# Tuning a minibinder against a bacterial DUF4440 protein

The target is a bacterial DUF4440 domain-containing protein: MKNRFIKFTAGIFIMSLLLSYTVNAQKNDREMILSQIETLFDGMRAGDSSAVSKVFSSDATMQSISKDREGNTRISQGSLSGFKNAVATPRNDILDERVGKIQINIDDNLATAWVPYSFYVGDNFSHCGVNSFQFAKTSEGWMAISIVDTRRRTECIEEL

The starting design is a 63-residue minibinder: EKITEEEYYDYADRLFDKTEYYRKIKDKSEEDKKKYELYESAFFYLQMVGNVEKEEIEKVFKQ

Predicted structure:
Amino acid sequence: MKNRFIKFTAGIFIMSLLLSYTVNAQKNDREMILSQIETLFDGMRAGDSSAVSKVFSSDATMQSISKDREGNTRISQGSLSGFKNAVATPRNDILDERVGKIQINIDDNLATAWVPYSFYVGDNFSHCGVNSFQFAKTSEGWMAISIVDTRRRTECIEEL
Amino acid sequence: EKITEEEYYDYADRLFDKTEYYRKIKDKSEEDKKKYELYESAFFYLQMVGNVEKEEIEKVFKQ
């Protein structure tokens, strides 16, 4: 009787710990991805290109979708080194990416983040669009493996 | 002196063309790699900032 009661109580306790762990892990994953996005944009505000390396995997791809002077779709290839150089360039005004409502979807070790944005240099508007991130959960944590953005100077998304 | 809206689109087209030219070179020389990095970084910077100093962007084309 006593040993069966102890084993039954231990089984209930172990199941409760497993459920708590999985709920905390899912909440933790979302918070980690949001923290990476914040780290990137705070790094840009600080002129700290090391933030780019903390958020992006070394093989990450970067593309931008915009319009050329004639209104035709332009797909531009970027690089982490180009982005780091731009962030690290000394300046008197802040590179300020202001974001709307972030939508995150997670499937196991893959996540996407849809990040509406308006970009300011100090108080001056520069451009707006959406950042479409893909994240992978690696041994180093959640790392961005690709970003594709739209860039336009009108018709911005006005929601937070 | 900051670039104007019209100048922005002109510089963006010119930097895109330079960046694509060097990106598509097979077996780049060390000079080709330096030119690619130069134009690609300037293009990224122009698109990110928008109202850059004209003197700074013109220096890129003088390299």

The binder meets the site with two helices. The first faces the target's R69, R74 and R153. The second runs past target G78 and S79, along the helix bearing F83 and A86, and reaches R91, the hydrophobic L95, F119 and V121, and the backbone around S126.

All structures and binding outcomes here are computed by a model, and none is measured at the bench. Each round mutates the baseline, the best design so far, and is judged against it.

## Round 1: D to S at position 10

Binder D10 forms a salt bridge with target R69. Is swapping it for serine bad news for binding?

Prediction: no, neither good nor bad.

S10 only grazes R69, so the bridge seems dispensable. The baseline keeps D10.

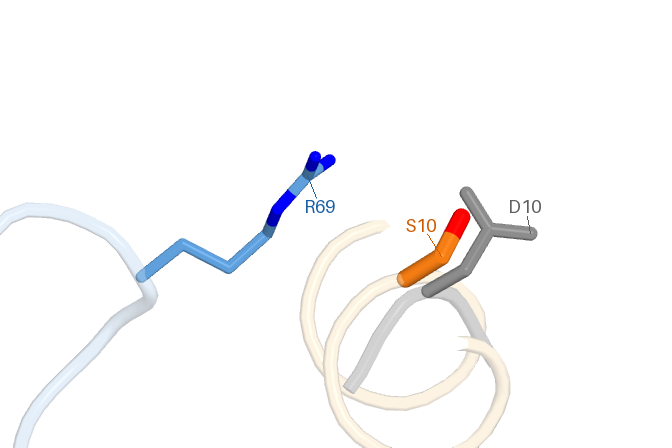
D to S at position 10 beside target R69, with the old side chain in gray, the new one in orange and the target in blue. Each close-up shows one of several predicted models, with close polar atoms joined by dashes; the text follows the consensus of the predictions, so the two can differ.

## Round 2: N to H at position 51

Binder N51 sits in a loop and brushes target N124. Does the histidine variant bind less or more avidly?

Prediction: about equally avidly.

H51 skims target F125 and R153 instead. Neither residue makes a firm contact, which probably explains the tie. N51 stays.

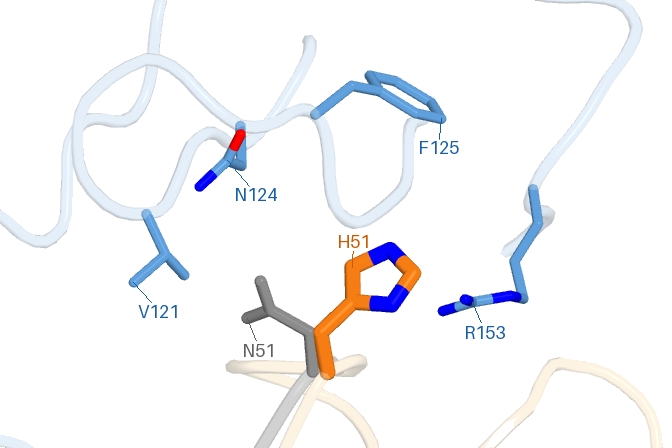
N to H at position 51, with target N124, F125 and R153.

## Round 3: R to Y at position 23, F to I at position 44

Binder R23 rests on target Q77, while F44 lies against target M62, G78, G82 and F83. Is the double mutant a stronger binder?

Prediction: no, it binds about as well.

Y23 finds no steady partner, and I44 retains only G82 and F83. Neither the long arginine nor the aromatic ring appears essential. The baseline is unchanged.

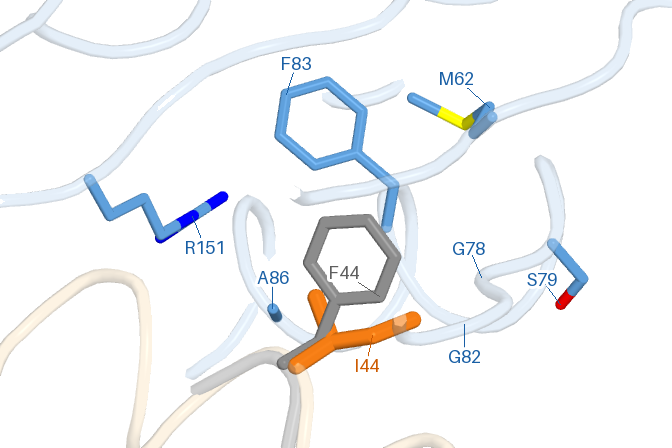
F to I at position 44, with target M62, G78, G82 and F83.

## Round 4: D to A at position 13, Y to H at position 45

Binder D13 pairs with target R74. Y45 leans on target A86 and T89 and hydrogen-bonds to R91. For binding, keep or toss these mutations?

Prediction: either, as binding is little affected.

A13 gives up the salt bridge. H45 loses the packing but preserves the bond to R91, which may be enough. Neither mutation is carried forward.

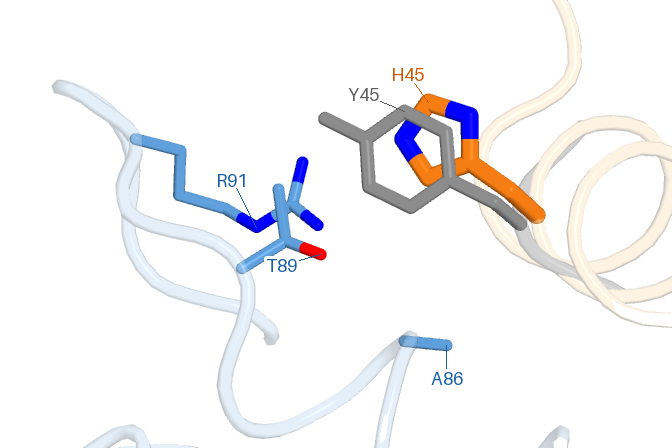
Y to H at position 45, with target A86, T89 and R91.

## Round 5: S to N at position 41

Binder S41 hydrogen-bonds to target N85. Is asparagine here bad news?

Prediction: no, it makes little difference.

N41 has no lasting target contact. The lost bond may be cheap because water can satisfy such polar groups. S41 remains.

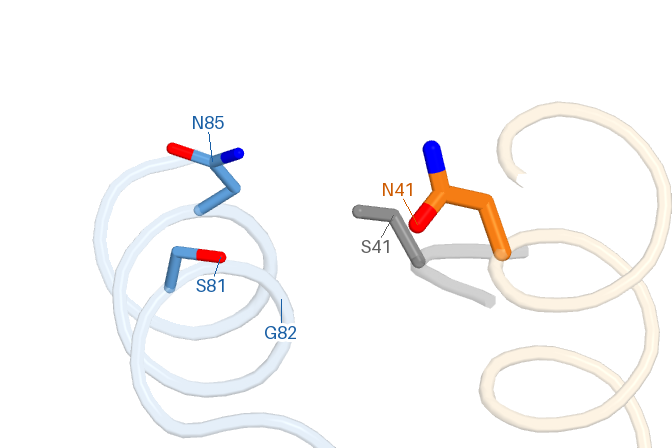
S to N at position 41, with target S81, G82 and N85.

## Round 6: M to L at position 48

Binder M48 nestles among target A86, L95 and F119, and makes a backbone hydrogen bond with S126. Does the leucine variant bind less or more avidly?

Prediction: with much the same avidity.

L48 packs only against F119, but has backbone bonds with both S126 and H127. A shorter hydrophobic side chain apparently suffices in this setting. The baseline keeps M48.

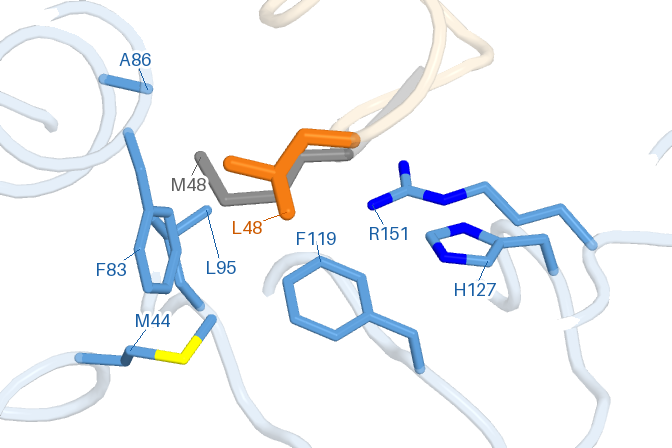
M to L at position 48, with target A86, L95, F119 and H127.

## Round 7: F to Y at position 44, Q to F at position 47

Binder F44 covers target M62, G78, G82 and F83. Q47 lies along target R151 and has a backbone bond with H127. Do these mutations make a stronger binder?

Prediction: no, a weaker one.

Y44 loses M62. F47 touches target S64 and R151, and its backbone bond moves to R151, while binder M48 loses its bond to S126. The added bulk may unsettle this stretch of helix, though neither mutation can be singled out. Both are dropped.

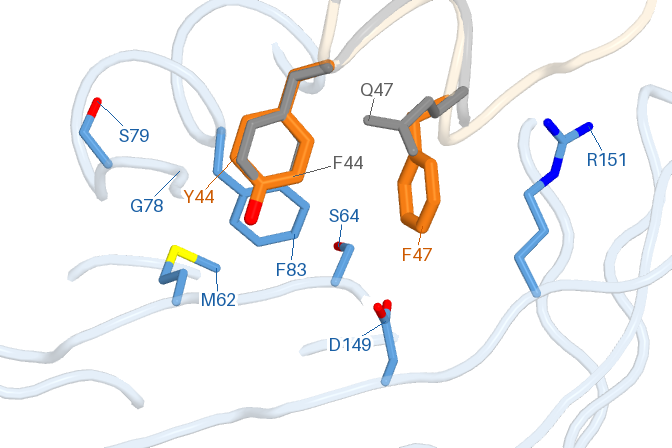
F to Y at position 44 and Q to F at position 47, with target M62, S64, F83 and R151.

## Round 8: D to N at position 27, F to H at position 43

Binder D27 is a loop residue with no steady target contact, and F43 sits against target S76. Keep or toss the pair?

Prediction: keep, since binding improves.

N27 is still out of contact, H43 hardly reaches S76, and binder Y9 and F16 each lose a contact. The contacts do not explain the gain, and neither mutation can claim it alone. Both join the baseline.

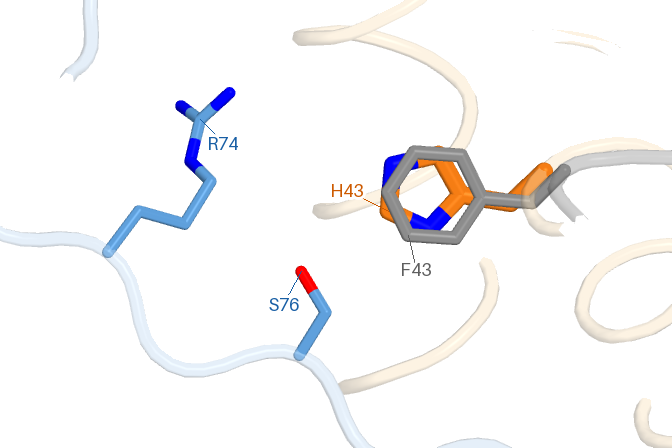
F to H at position 43, with target R74 and S76.

## Round 9: V to Y at position 49

Binder V49 touches target V121 and makes a backbone bond with S126. Is tyrosine here bad news?

Prediction: yes, binding suffers.

Y49 reaches target R91, L95 and V121, but the S126 bond disappears, as does the bond from binder E40 to the side chain of target S79. The ring is probably too large to let the helix sit properly. V49 stays.

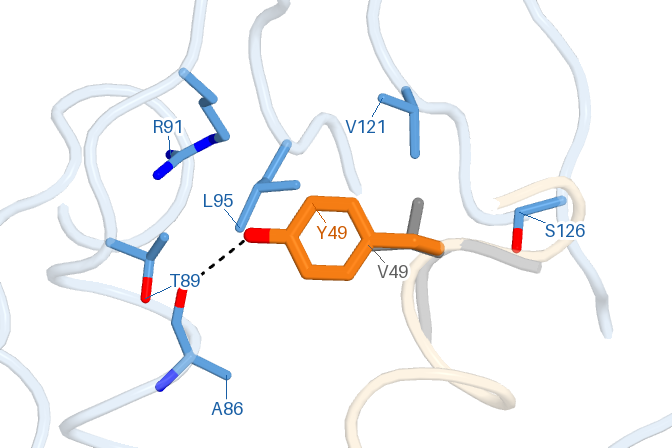
V to Y at position 49, with target R91, L95, V121 and S126.

## Round 10: F to Q at position 44

In the current baseline, binder F44 contacts target M62, G78 and F83. Does the glutamine variant bind less or more avidly?

Prediction: more avidly.

Q44 holds on to G78 and F83 and adds a hydrogen bond to the backbone of target S79. Binder M48 now reaches F83 too. A slim side chain with an amide tip likely suits this spot because it can both pack and satisfy a backbone polar group. Q44 enters the baseline.

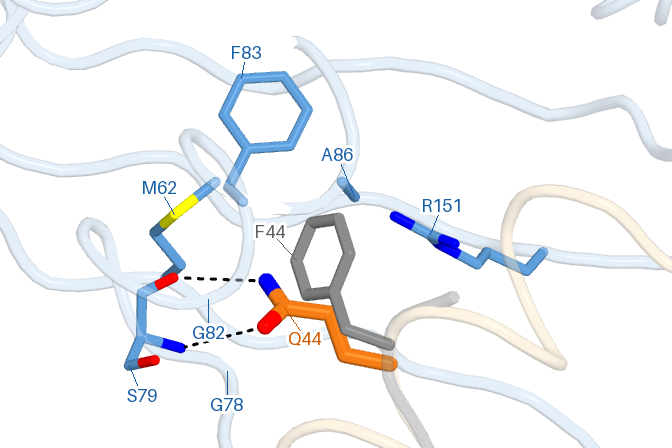
F to Q at position 44, with target M62, G78, S79 and F83.

## Round 11: E to Y at position 6

Binder E6 makes only glancing contact with target R69. Is the tyrosine variant a stronger binder?

Prediction: no, it is weaker.

Y6 both packs against R69 and hydrogen-bonds to it, so the new contacts do not account for the decline. Removing a negative charge near the arginine is one possible cause. E6 is retained.

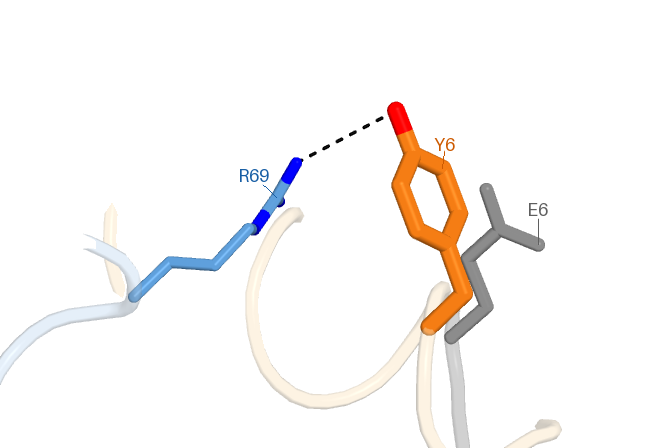
E to Y at position 6, with target R69.

## Round 12: Y to D at position 9

Binder Y9 lies against target R69 and R153. Keep or toss an aspartate here?

Prediction: either, with binding about level.

D9 still touches R69 and forms a salt bridge with R153. Charge pairing may simply make up for the lost ring. The baseline keeps Y9.

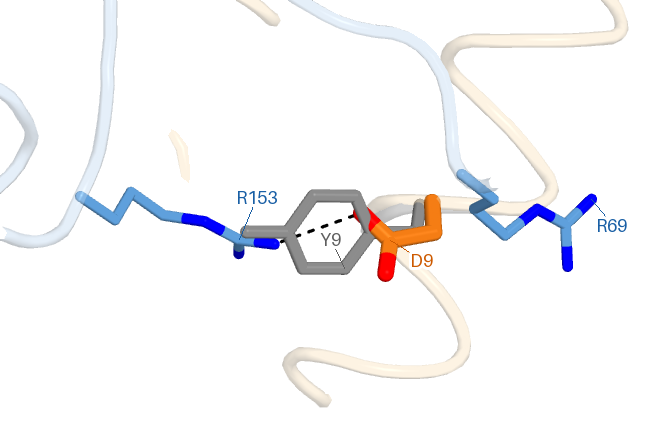
Y to D at position 9, with target R69 and R153.

## Round 13: Y to R at position 45, M to L at position 48

Binder Y45 touches target A86 and hydrogen-bonds to R91. M48 contacts target F83, A86 and F119, with backbone bonds to S126 and H127. Is this pair of mutations bad news?

Prediction: yes, binding weakens.

R45 packs against A86 and T89 but brings its positive charge close to R91. L48 loses A86 and the H127 bond. Repulsion is the likelier culprit, since leucine alone was tolerated in round 6, although on an earlier baseline. Neither mutation is kept.

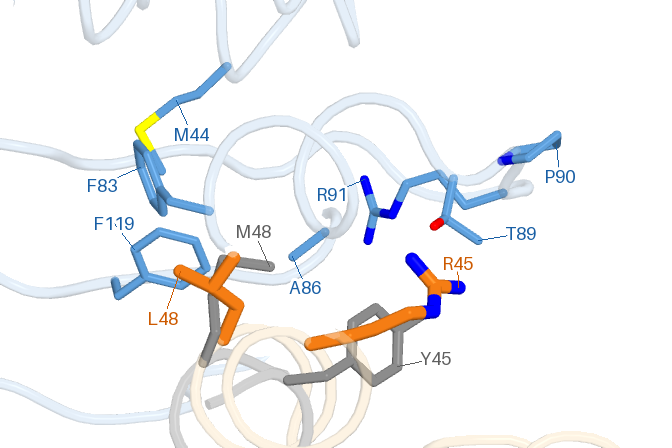
M to L at position 48 and Y to R at position 45, with target F83, A86, R91 and F119.

## Round 14: F to K at position 16

Binder F16 rests against target R74. Does the lysine variant bind less or more avidly?

Prediction: far less avidly.

K16 makes no steady contact, and the binder shifts on the target, with E5 and Y8 both letting go of target R153. An aromatic ring can lie against an arginine, whereas lysine would tend to repel it, which plausibly explains the damage. F16 stays.

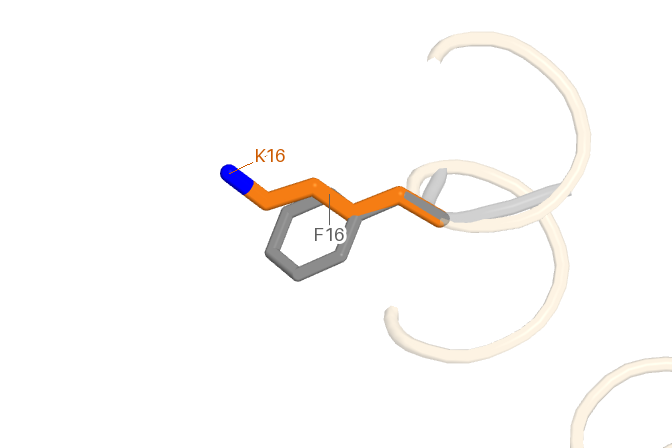
F to K at position 16, with the old binder laid onto the new pose and no target residue close enough to draw.

## Round 15: E to D at position 40

Binder E40 touches target G78 and hydrogen-bonds to both the backbone and side chain of S79. Is the aspartate variant a stronger binder?

Prediction: yes, stronger.

D40 keeps both bonds and packs against S79 in place of G78. Binder Y36, F16 and Y9 pick up target S79, S76 and D68 respectively, although the salt bridge from binder E5 to target R153 and the bond from binder Q47 to target H127 go. The shorter acid may let the binder settle closer. D40 joins the baseline.

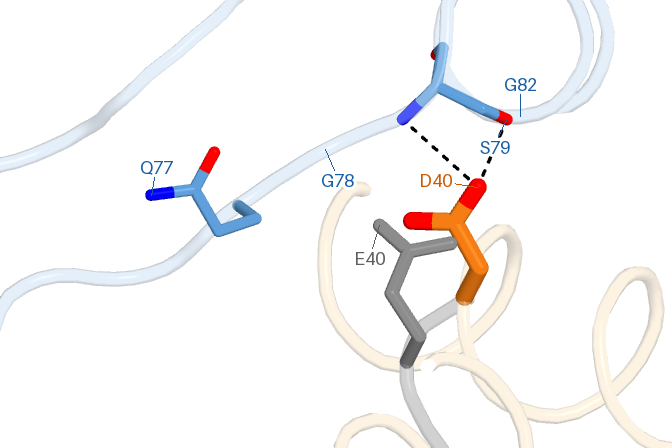
E to D at position 40, with target G78 and S79.

## Round 16: D to E at position 13

Binder D13 makes a salt bridge with target R74. Keep or toss the longer glutamate?

Prediction: either, as binding hardly moves.

E13 forms the same bridge. Together with the alanine in round 4, this suggests a forgiving position. D13 remains.

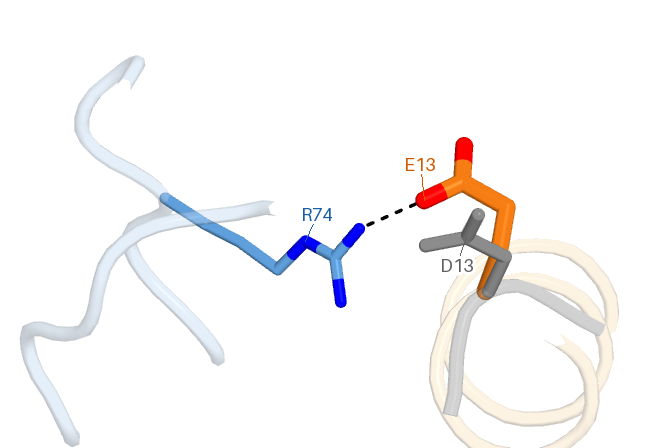
D to E at position 13, with target R74.

## Round 17: F to Y at position 16

Binder F16 now lies against target R74 and S76. Is adding a hydroxyl bad news?

Prediction: no, nor is it good news.

Y16 keeps both contacts. Set beside the lysine result, this points to the ring as the useful feature. The baseline keeps F16.

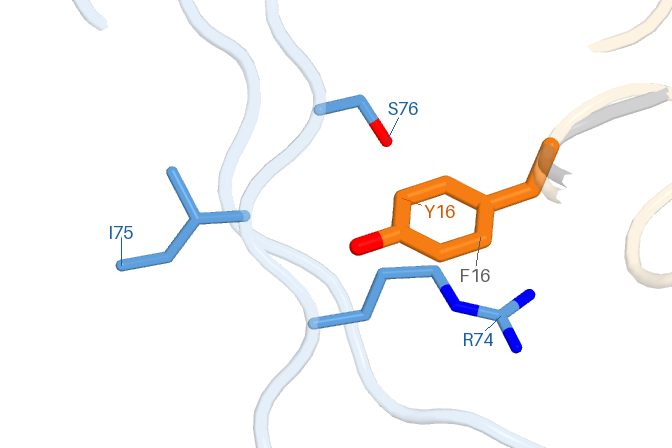
F to Y at position 16, with target R74, I75 and S76.

## Round 18: A to Q at position 12, Y to D at position 45

Binder A12 just grazes target R74. Y45 covers target A86 and T89 and hydrogen-bonds to R91. Does the double mutant bind less or more avidly?

Prediction: less avidly.

Q12 remains marginal. D45 gains a salt bridge with R91 but gives up its packing, while binder V49 loses R91 and Y9 loses target D68 and R69. Position 45 may prefer a neutral ring to either charge, but each substitution there comes with a second mutation. This pair is dropped.

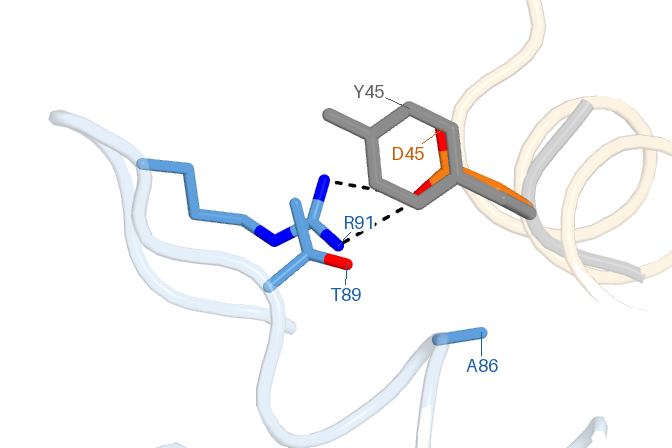
Y to D at position 45, with target A86, T89 and R91.

## Round 19: V to I at position 49

Binder V49 contacts target R91 and V121 and has a backbone bond with S126. Is the isoleucine variant a stronger binder?

Prediction: no, it binds about as well.

I49 preserves all three interactions. There seems to be room for one more carbon, though not for tyrosine's ring. V49 stays.

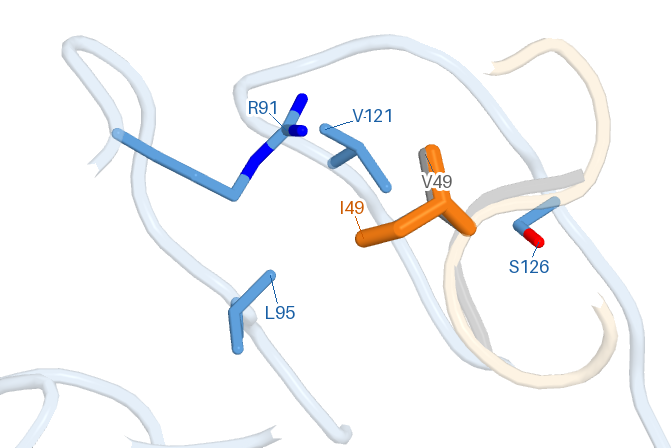
V to I at position 49, with target R91, L95, V121 and S126.

## What this target wants from a binder

The best design overall comes from round 15: EKITEEEYYDYADRLFDKTEYYRKIKNKSEEDKKKYELYDSAHQYLQMVGNVEKEEIEKVFKQ

It carries D to N at position 27, E to D at position 40, F to H at position 43 and F to Q at position 44. It is predicted to bind far better than the starting design, with a confidently modelled interface.

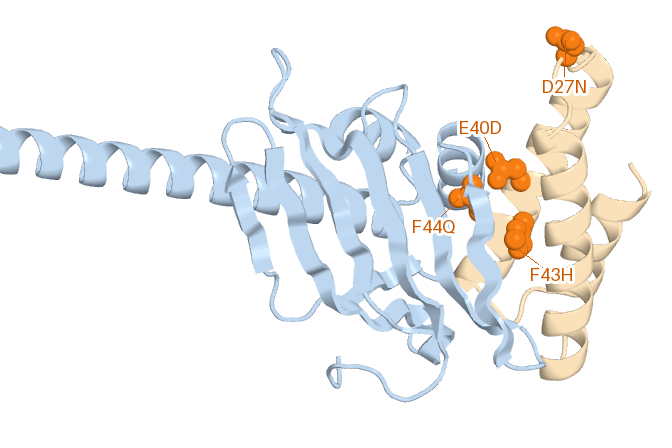
The final complex, with the target in pale blue, the binder in pale orange and side chains that differ from the start as orange spheres.

On the binder's first helix, the predictions favor an aromatic ring at position 16, either F or Y, against target R74. They also prefer glutamate to tyrosine at position 6, near target R69. The salt bridges from binder positions 10 and 13 look more negotiable.

On the second helix, they favor polar side chains around target S79: a short acid at binder position 40 and glutamine at 44. Further along, they lean toward a neutral ring at 45 that can hydrogen-bond to target R91, a hydrophobic side chain such as methionine at 48 against target F119, and valine or isoleucine at 49, with the backbone bonds to target S126 intact. Binder N27 and H43 are supported only as a pair.

The predictions argue against placing positive charge beside target R74 and probably R91, putting a bulky ring at binder position 49, or combining tyrosine at 44 with phenylalanine at 47.